Biochemist: A binder must repay the cost of stripping water from a surface that mixes greasy, polar and charged groups. How can a nanobody do that on this cupin 2 conserved barrel domain-containing protein from Intrasporangiaceae?

The target is: MAEGISIGGRPAEDAPAPWEAIPSEPGAPAVVDLTAYGEGLLAQARADARGKASAPVLKSERQRALLVALTVGAGLAEHSSPPAASLHVLSGRFRLYAGDVEWICGPGQLVAIPPERHAVDCLEDGVFLLTVTPPARS

The starting nanobody is: QVQLVESGGGLVRTGGSLRLSCAASGSTFGLITAKWYRQAPGLQREWIATIYGSGSTDYASSVEGRFTGSRENEETVYLYLNNLEPEDTAVYYCEVFILGDIDIYWGQGTQVTVSS

Co-folded model of the target and the binder:
């Protein structure tokens, strides 16, 4: 690891792992390497009995993003949409479906998550970025 | 670490009302979908209501018109039980889907007892 090349001149080896330190404040910017983070999560998903792992990568009052890794045979069970959500595939391949309609997404592709109840199947081990608006306060 | 707590049960007379709550803490995104179930002694667990992330709701026919679900915020949902009858006596459970964990959690249940 090259010392002093990371952030603010501090050695990167003293920083927490990317999935352990997610910035939650606007005044302390950090660049998240989604490729490296995704590789770590996918390794974690492969070791997990349910074939899945996730980590928040962006958290603010009005925008949230979650990095999700799944292995073949794993998925997200049918559930309602959060307000305004999208799924952007970084690696692998996934099937998003709602009733009789489906969308197949591979690397570099993005799909808006439908307002209906929907589910996600993993077709090829991989990682996607889920961006959502937080649920409304009542 | 996600913690899920149901509360609000108790003893009420026929025709009475209660408000159950289901609160999740320790989750990044909070609860997305919450489902309410109940289980009376000797019977199978019965789905009674779903509260979605959008705030919309679905109900079993056995409770529609009497029970109302609502969402307070990312962490807490309620189930208002109105016009209670002895047949509503059961342990009430909350099942939540937590998006940040990509997993489903159950509470330990809260007892509702309706006396005649």
């Amino acid at each position: 690891m090259a010392e002093g090349i990371s952030i603010g001149g501090r050695p990167a080896e003293d920083a927490p792992a990317p999935w352990e330190a997610i910035p939650s404040e606007p005044g302390a910017p950090a660049v998240v390497d989604l490729t490296a983070y995704g590789e770590g999560l996918l390794a974690q998903a492969r070791a997990d009995a349910r074939g899945k792992a996730s980590a928040p990568v962006l958290k603010s009052e009005r925008q949230r993003a979650l990095l999700v890794a799944l292995t073949v045979g794993a998925g997200l069970a049918e559930h309602s949409s959060p307000p305004a959500a999208s799924l952007h595939v970084l690696s692998g391949r996934f099937r998003l479906y709602a009733g009789d309609v489906e969308w197949i997404c591979g690397p570099g592709q993005l799909v808006a998550i439908p307002p209906e109840r929907h589910a996600v199947d993993c077709l090829e081990d991989g990682v996607f970025l889920l961006t959502v608006t937080p649920p409304a306060r009542s | 670490q996600v913690q899920l707590v149901e509360s609000g049960g108790g003893l009420v007379r026929t025709g009475g009302s209660l408000r159950l709550s289901c609160a999740a803490s320790g989750s990044t995104f909070g609860l997305i979908t919450a489902k309410w179930y109940r289980q009376a002694p000797g019977l199978q667990r019965e789905w009674i209501a779903t509260i979605y992330g959008s705030g919309s709701t679905d109900y079993a026919s056995s409770v529609e018109g009497r029970f109302t679900g609502s969402r307070e915020n990312e962490e807490t949902v309620y189930l208002y039980l109105n016009n209670l009858e002895p047949e509503d006596t059961a342990v009430y459970y909350c099942e939540v889907f937590i998006l940040g964990d990509i997993d489903i959690y159950w509470g330990q249940g809260t007892q509702v007892t309706v006396s005649s």

Structural biologist: We can compare mutations to the nanobody, numbering each chain sequentially rather than by an antibody scheme. All structures and outcomes here are computed predictions, untested by experiment. The starting design, our current lead, has no reliably modelled binding position.

Biochemist: Can you tell me whether S54L in CDR2 with F97K in CDR3 improves affinity?

Structural biologist: No, predicted affinity drops. One mutation removes a hydroxyl and the other trades a ring for a charge, but without a reliable pose, contacts cannot explain it.

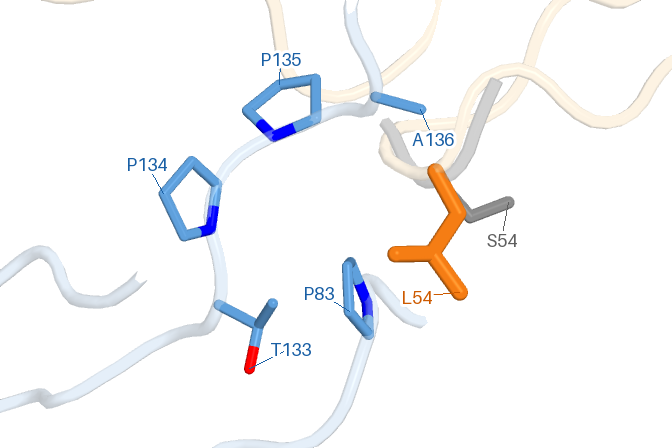
S54L near target Pro83 and Pro135, with the earlier binder overlaid; old side chains are gray, new ones orange and target residues blue. The close-ups each come from a single predicted structure, whose polar contacts are dashed; the description keeps to bonds found in a majority of the models.

Biochemist: Is L99T, in CDR3, an improvement or a regression?

Structural biologist: A predicted regression. Threonine is shorter and more polar than leucine, though neither design docks convincingly.

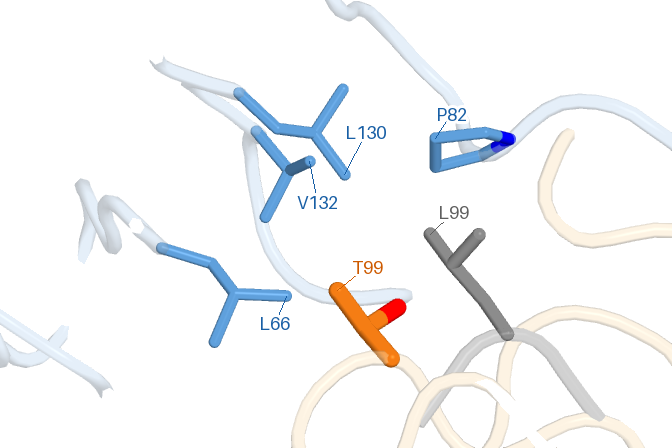
L99T near target Leu66, Leu130 and Val132.

Biochemist: Does Y52F in CDR2 with F97W outperform the current lead?

Structural biologist: No, it is predicted to underperform. One ring loses its hydroxyl and the other grows, and the placement stays uncertain.

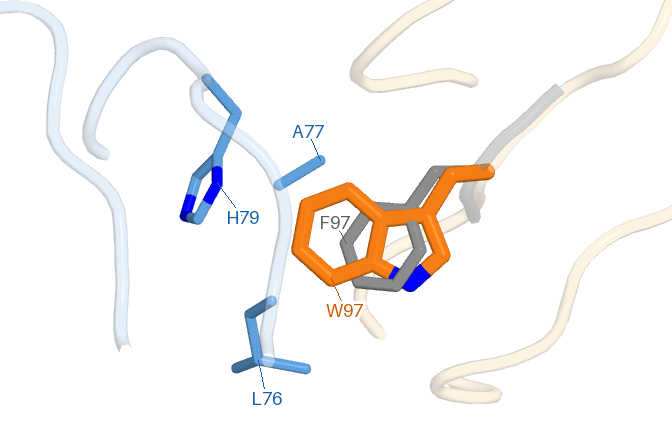
F97W near target Leu76 and His79, with the earlier binder overlaid.

Biochemist: Is F29P, in CDR1, expected to increase affinity?

Structural biologist: No, a decrease is expected. Proline removes an aromatic surface and restricts the backbone, but there are no dependable contacts to compare.

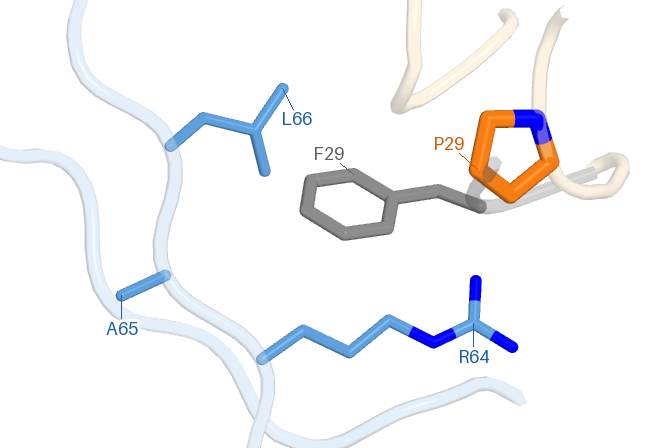
F29P near target Arg64, Ala65 and Leu66.

Biochemist: Do G100Y and D103Y, both in CDR3, improve affinity?

Structural biologist: No, modelled affinity falls. Two large rings replace a flexible residue and an acid, without settling the binder anywhere.

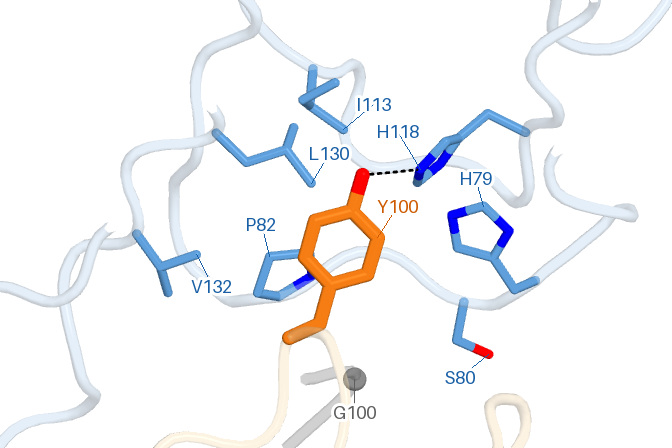
G100Y near target His79, Pro82 and Leu130, with the earlier binder overlaid.

Biochemist: Is L99G a step forward or back?

Structural biologist: A step back in the prediction, again with no clear pose. Both substitutions shrink the binder's Leu99, so its hydrophobic bulk may matter. The starting sequence remains the current lead.

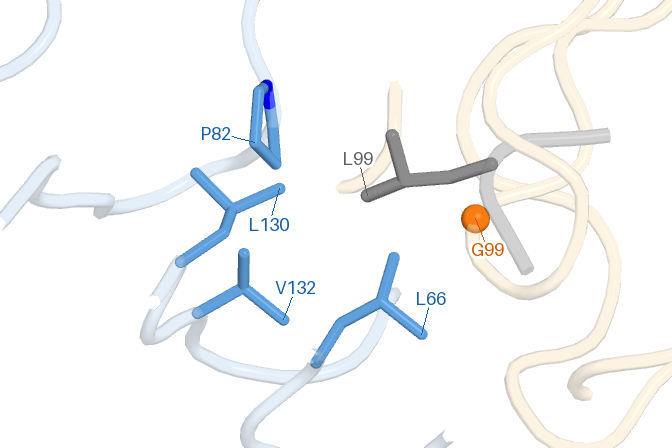
L99G near target Leu66, Leu130 and Val132.

Biochemist: Does T33E in CDR1 with D101E in CDR3 outperform it?

Structural biologist: Yes, by a wide predicted margin, and a well-defined pose appears. The binder's Glu33 lies against target His79, Ser80 and Arg117, hydrogen bonding to Ser80's backbone and side chain and forming a salt bridge with Arg117. Its Glu101 only grazes target Arg50. Glu33 looks the likelier cause, though the mutations arrive together. Both carry forward in the current lead.

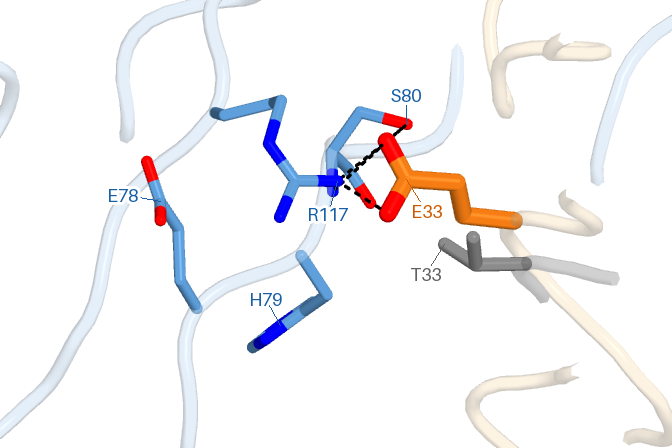
T33E near target His79, Ser80 and Arg117.

Biochemist: Is F97W with D103E expected to raise affinity?

Structural biologist: No, a large decrease is expected, and the pose becomes unreliable. In the current lead, Phe97 rests on target Leu76 and His79, while Asp103 forms a salt bridge with target Arg50. Both replacements keep the chemistry but add size, so either may overshoot a close fit.

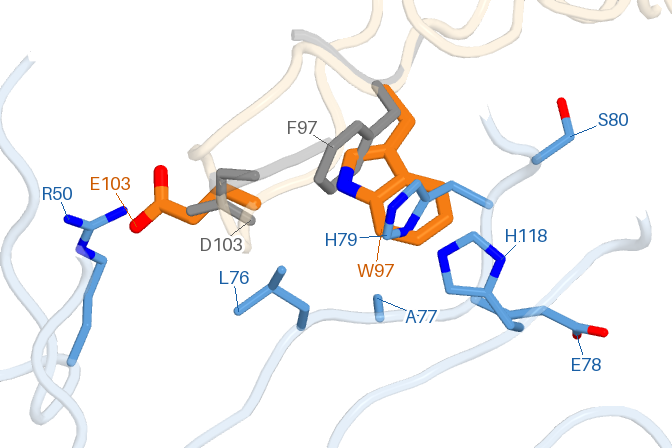
F97W and D103E overlaid on the earlier pose, near target Arg50, Leu76 and His79.

Biochemist: Do G55E in CDR2 and I104V in CDR3 improve affinity?

Structural biologist: No, predicted affinity drops sharply, with no settled pose. The binder's Gly55 brushes target Ala136 and Ser138, and its Ile104 touches target Ala77. Glutamate might crowd that loop, or valine might give up useful packing.

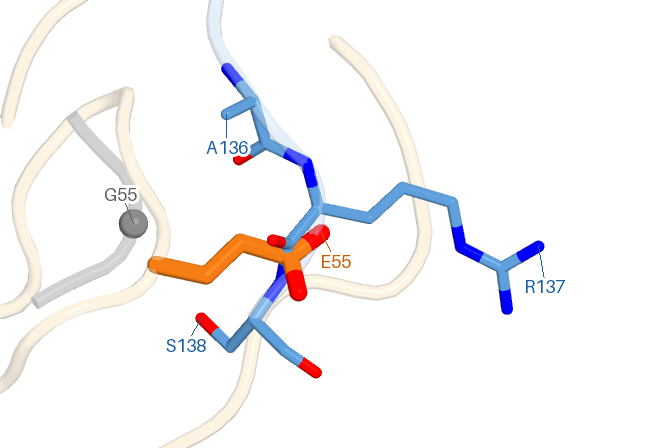
G55E overlaid on the earlier pose, near target Ala136, Arg137 and Ser138.

Biochemist: Are T28S and L31D, in CDR1, an improvement or a regression?

Structural biologist: A large predicted regression, leaving the docking uncertain. The binder's Thr28 leans on target Pro56, and its Leu31 skims target Pro135. Proline rings offer nonpolar surface, so losing a methyl or introducing a charge could each be costly.

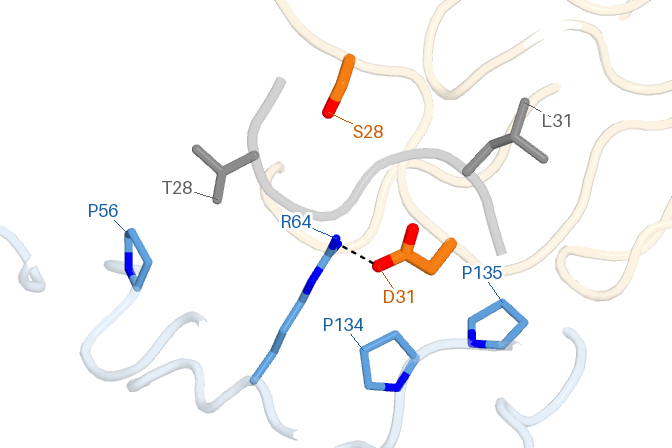
T28S and L31D near target Pro56 and Pro135.

Biochemist: Does L31H with I102K, in CDR3, beat the current lead?

Structural biologist: No, it is predicted to fall far behind, without a trustworthy pose. The binder's Leu31 has only that light contact, but its Ile102 nestles against target Lys52, Ser54, Val68 and Leu76, with a backbone hydrogen bond to Lys52. Lysine plausibly suits that partly greasy pocket poorly, although histidine may contribute.

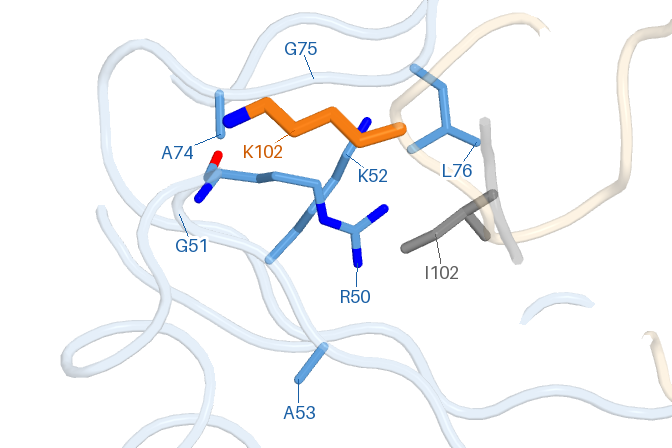
I102K overlaid on the earlier pose, near target Lys52 and Leu76.

Biochemist: Would you expect F29V with I102V to increase affinity?

Structural biologist: No, I'd expect a large decrease. The binder's Phe29 spreads over target Pro56, Lys59, Arg64, Ala65 and Leu66, whereas Val29 makes no consistent contact. Val102 keeps the backbone bond and most of the packing, except against target Lys52.

The pose also shifts: the binder's Tyr52 leaves target Arg117, and its Gly53 and framework Arg71 lose hydrogen bonds to target Ala136. I suspect the missing ring most, but this pair doesn't isolate it.

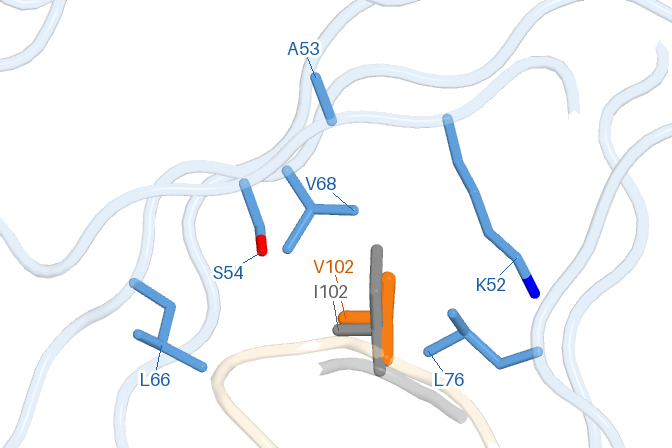
I102V near target Lys52, Ser54, Val68 and Leu76.

Biochemist: Does E33D alone improve affinity?

Structural biologist: No, computed affinity drops steeply and the defined pose disappears. Aspartate keeps the charge but is one methylene shorter. Presumably the carboxylate needs glutamate's reach to engage target Ser80 and Arg117 together.

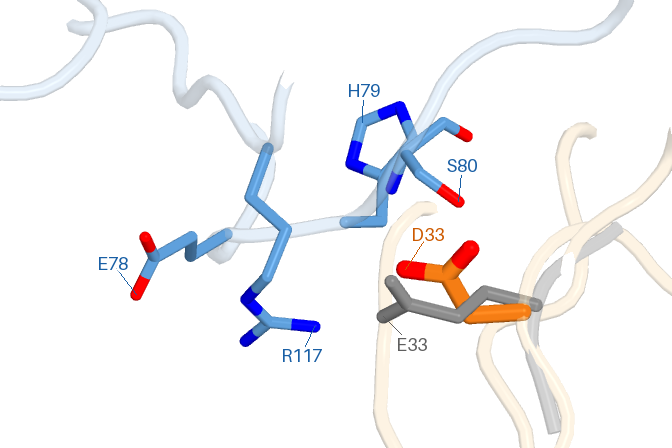
E33D overlaid on the earlier pose, near target Ser80 and Arg117.

Biochemist: Is Y52G a gain or a loss for binding?

Structural biologist: A predicted gain, so it joins the current lead. The binder's Tyr52 lies against target Ser80 and Arg117, while glycine hardly touches Ser80. Elsewhere, the binder's Leu99 gains packing on target Val132, and its Glu33 loses the bond to Ser80's side chain. Removing the ring may let the loops seat better, though the contacts alone don't establish that.

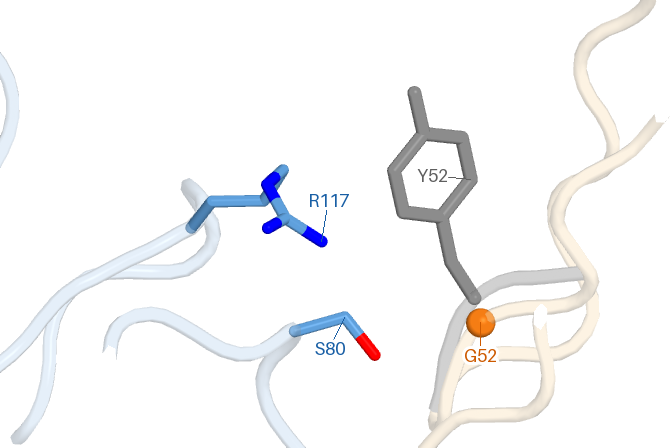
Y52G near target Ser80 and Arg117.

Biochemist: Does I32L in CDR1 with S56D in CDR2 outperform that design?

Structural biologist: Yes, it is predicted to, and both carry forward. The binder's Ile32 contacts target Pro135, whereas Leu32 contacts target Pro82. Position 56 has no lasting contact before or after, but the binder's Ser54 gains hydrogen bonds to the backbone of target Ser81 and Pro82. Leucine's different branching or an indirect effect of aspartate could be responsible.

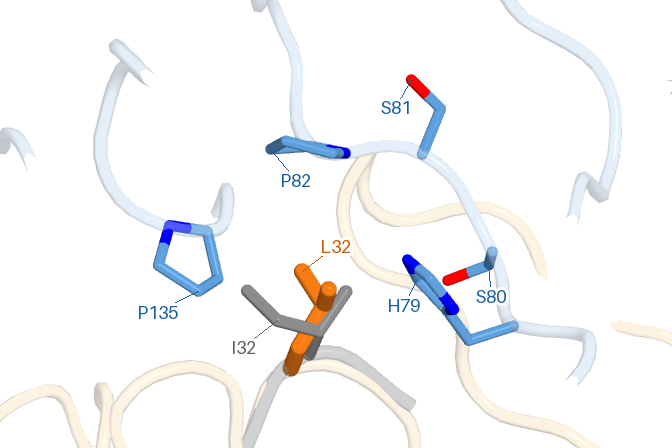
I32L near target Pro82 and Pro135.

Biochemist: Are G53K in CDR2 and D103I expected to increase affinity?

Structural biologist: No, a large decrease is expected, with no dependable pose. The backbone of the binder's Gly53 hydrogen bonds to target Ser80 and Ala136, a close approach that may leave no room for lysine. Isoleucine also cannot replace Asp103's salt bridge to target Arg50. Either could account for it.

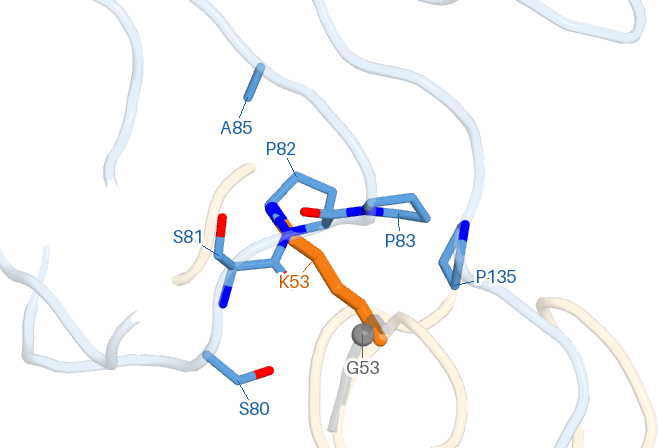
G53K overlaid on the earlier pose, near target Ser80, Pro82 and Pro135.

Biochemist: Can you tell me whether E33T with F97Q improves affinity?

Structural biologist: No, predicted affinity falls a long way, and the placement becomes uncertain. Restoring threonine removes the charge that pairs with target Arg117, while glutamine replaces the ring resting on target Leu76 and His79. This agrees with E33D, although the two effects can't be separated.

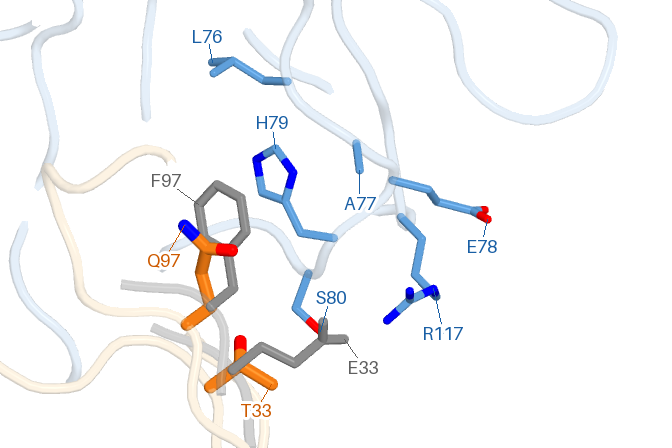
E33T and F97Q near target Leu76, His79, Ser80 and Arg117.

Biochemist: Which design comes out best overall?

Structural biologist: The one carrying I32L, T33E, Y52G, S56D and D101E. It is predicted to bind far better than the start, with a confidently modelled interface.

Its sequence is: QVQLVESGGGLVRTGGSLRLSCAASGSTFGLLEAKWYRQAPGLQREWIATIGGSGDTDYASSVEGRFTGSRENEETVYLYLNNLEPEDTAVYYCEVFILGEIDIYWGQGTQVTVSS

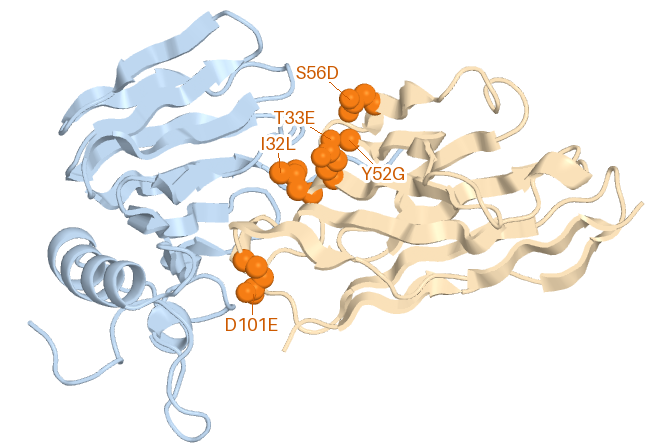
The final complex, with the target pale blue, the binder pale orange and side chains that differ from the start as orange spheres.

Biochemist: So what does this target want from a binder?

Structural biologist: The predictions favor glutamate at binder position 33, reaching target Ser80 and Arg117. They also favor hydrophobic side chains on the target's strands: Phe29 across Pro56 and Leu66, Phe97 against Leu76 and the neighboring His79, Leu99 on Leu66, Leu130 and Val132, and Ile102 on Val68 and Leu76.

Beside the target's Ser80 to Pro82 loop, they favor Leu32 for packing and small CDR2 residues, Gly52, Gly53 and Ser54, with the latter two making hydrogen bonds. The binder's Asp103 and framework Glu74 pair with target Arg50 and Arg64, while its Arg71 and Glu72 hydrogen bond to the target's C-terminal tail. Its Lys35 sits near target Arg117, a possible repulsion that remains untested.

The predictions argue against shortening Glu33, shrinking or charging the hydrophobic anchors, and adding bulk to CDR2. Much of that evidence comes from paired mutations, so the clearest preferences are glutamate's length at 33 and glycine over tyrosine at 52.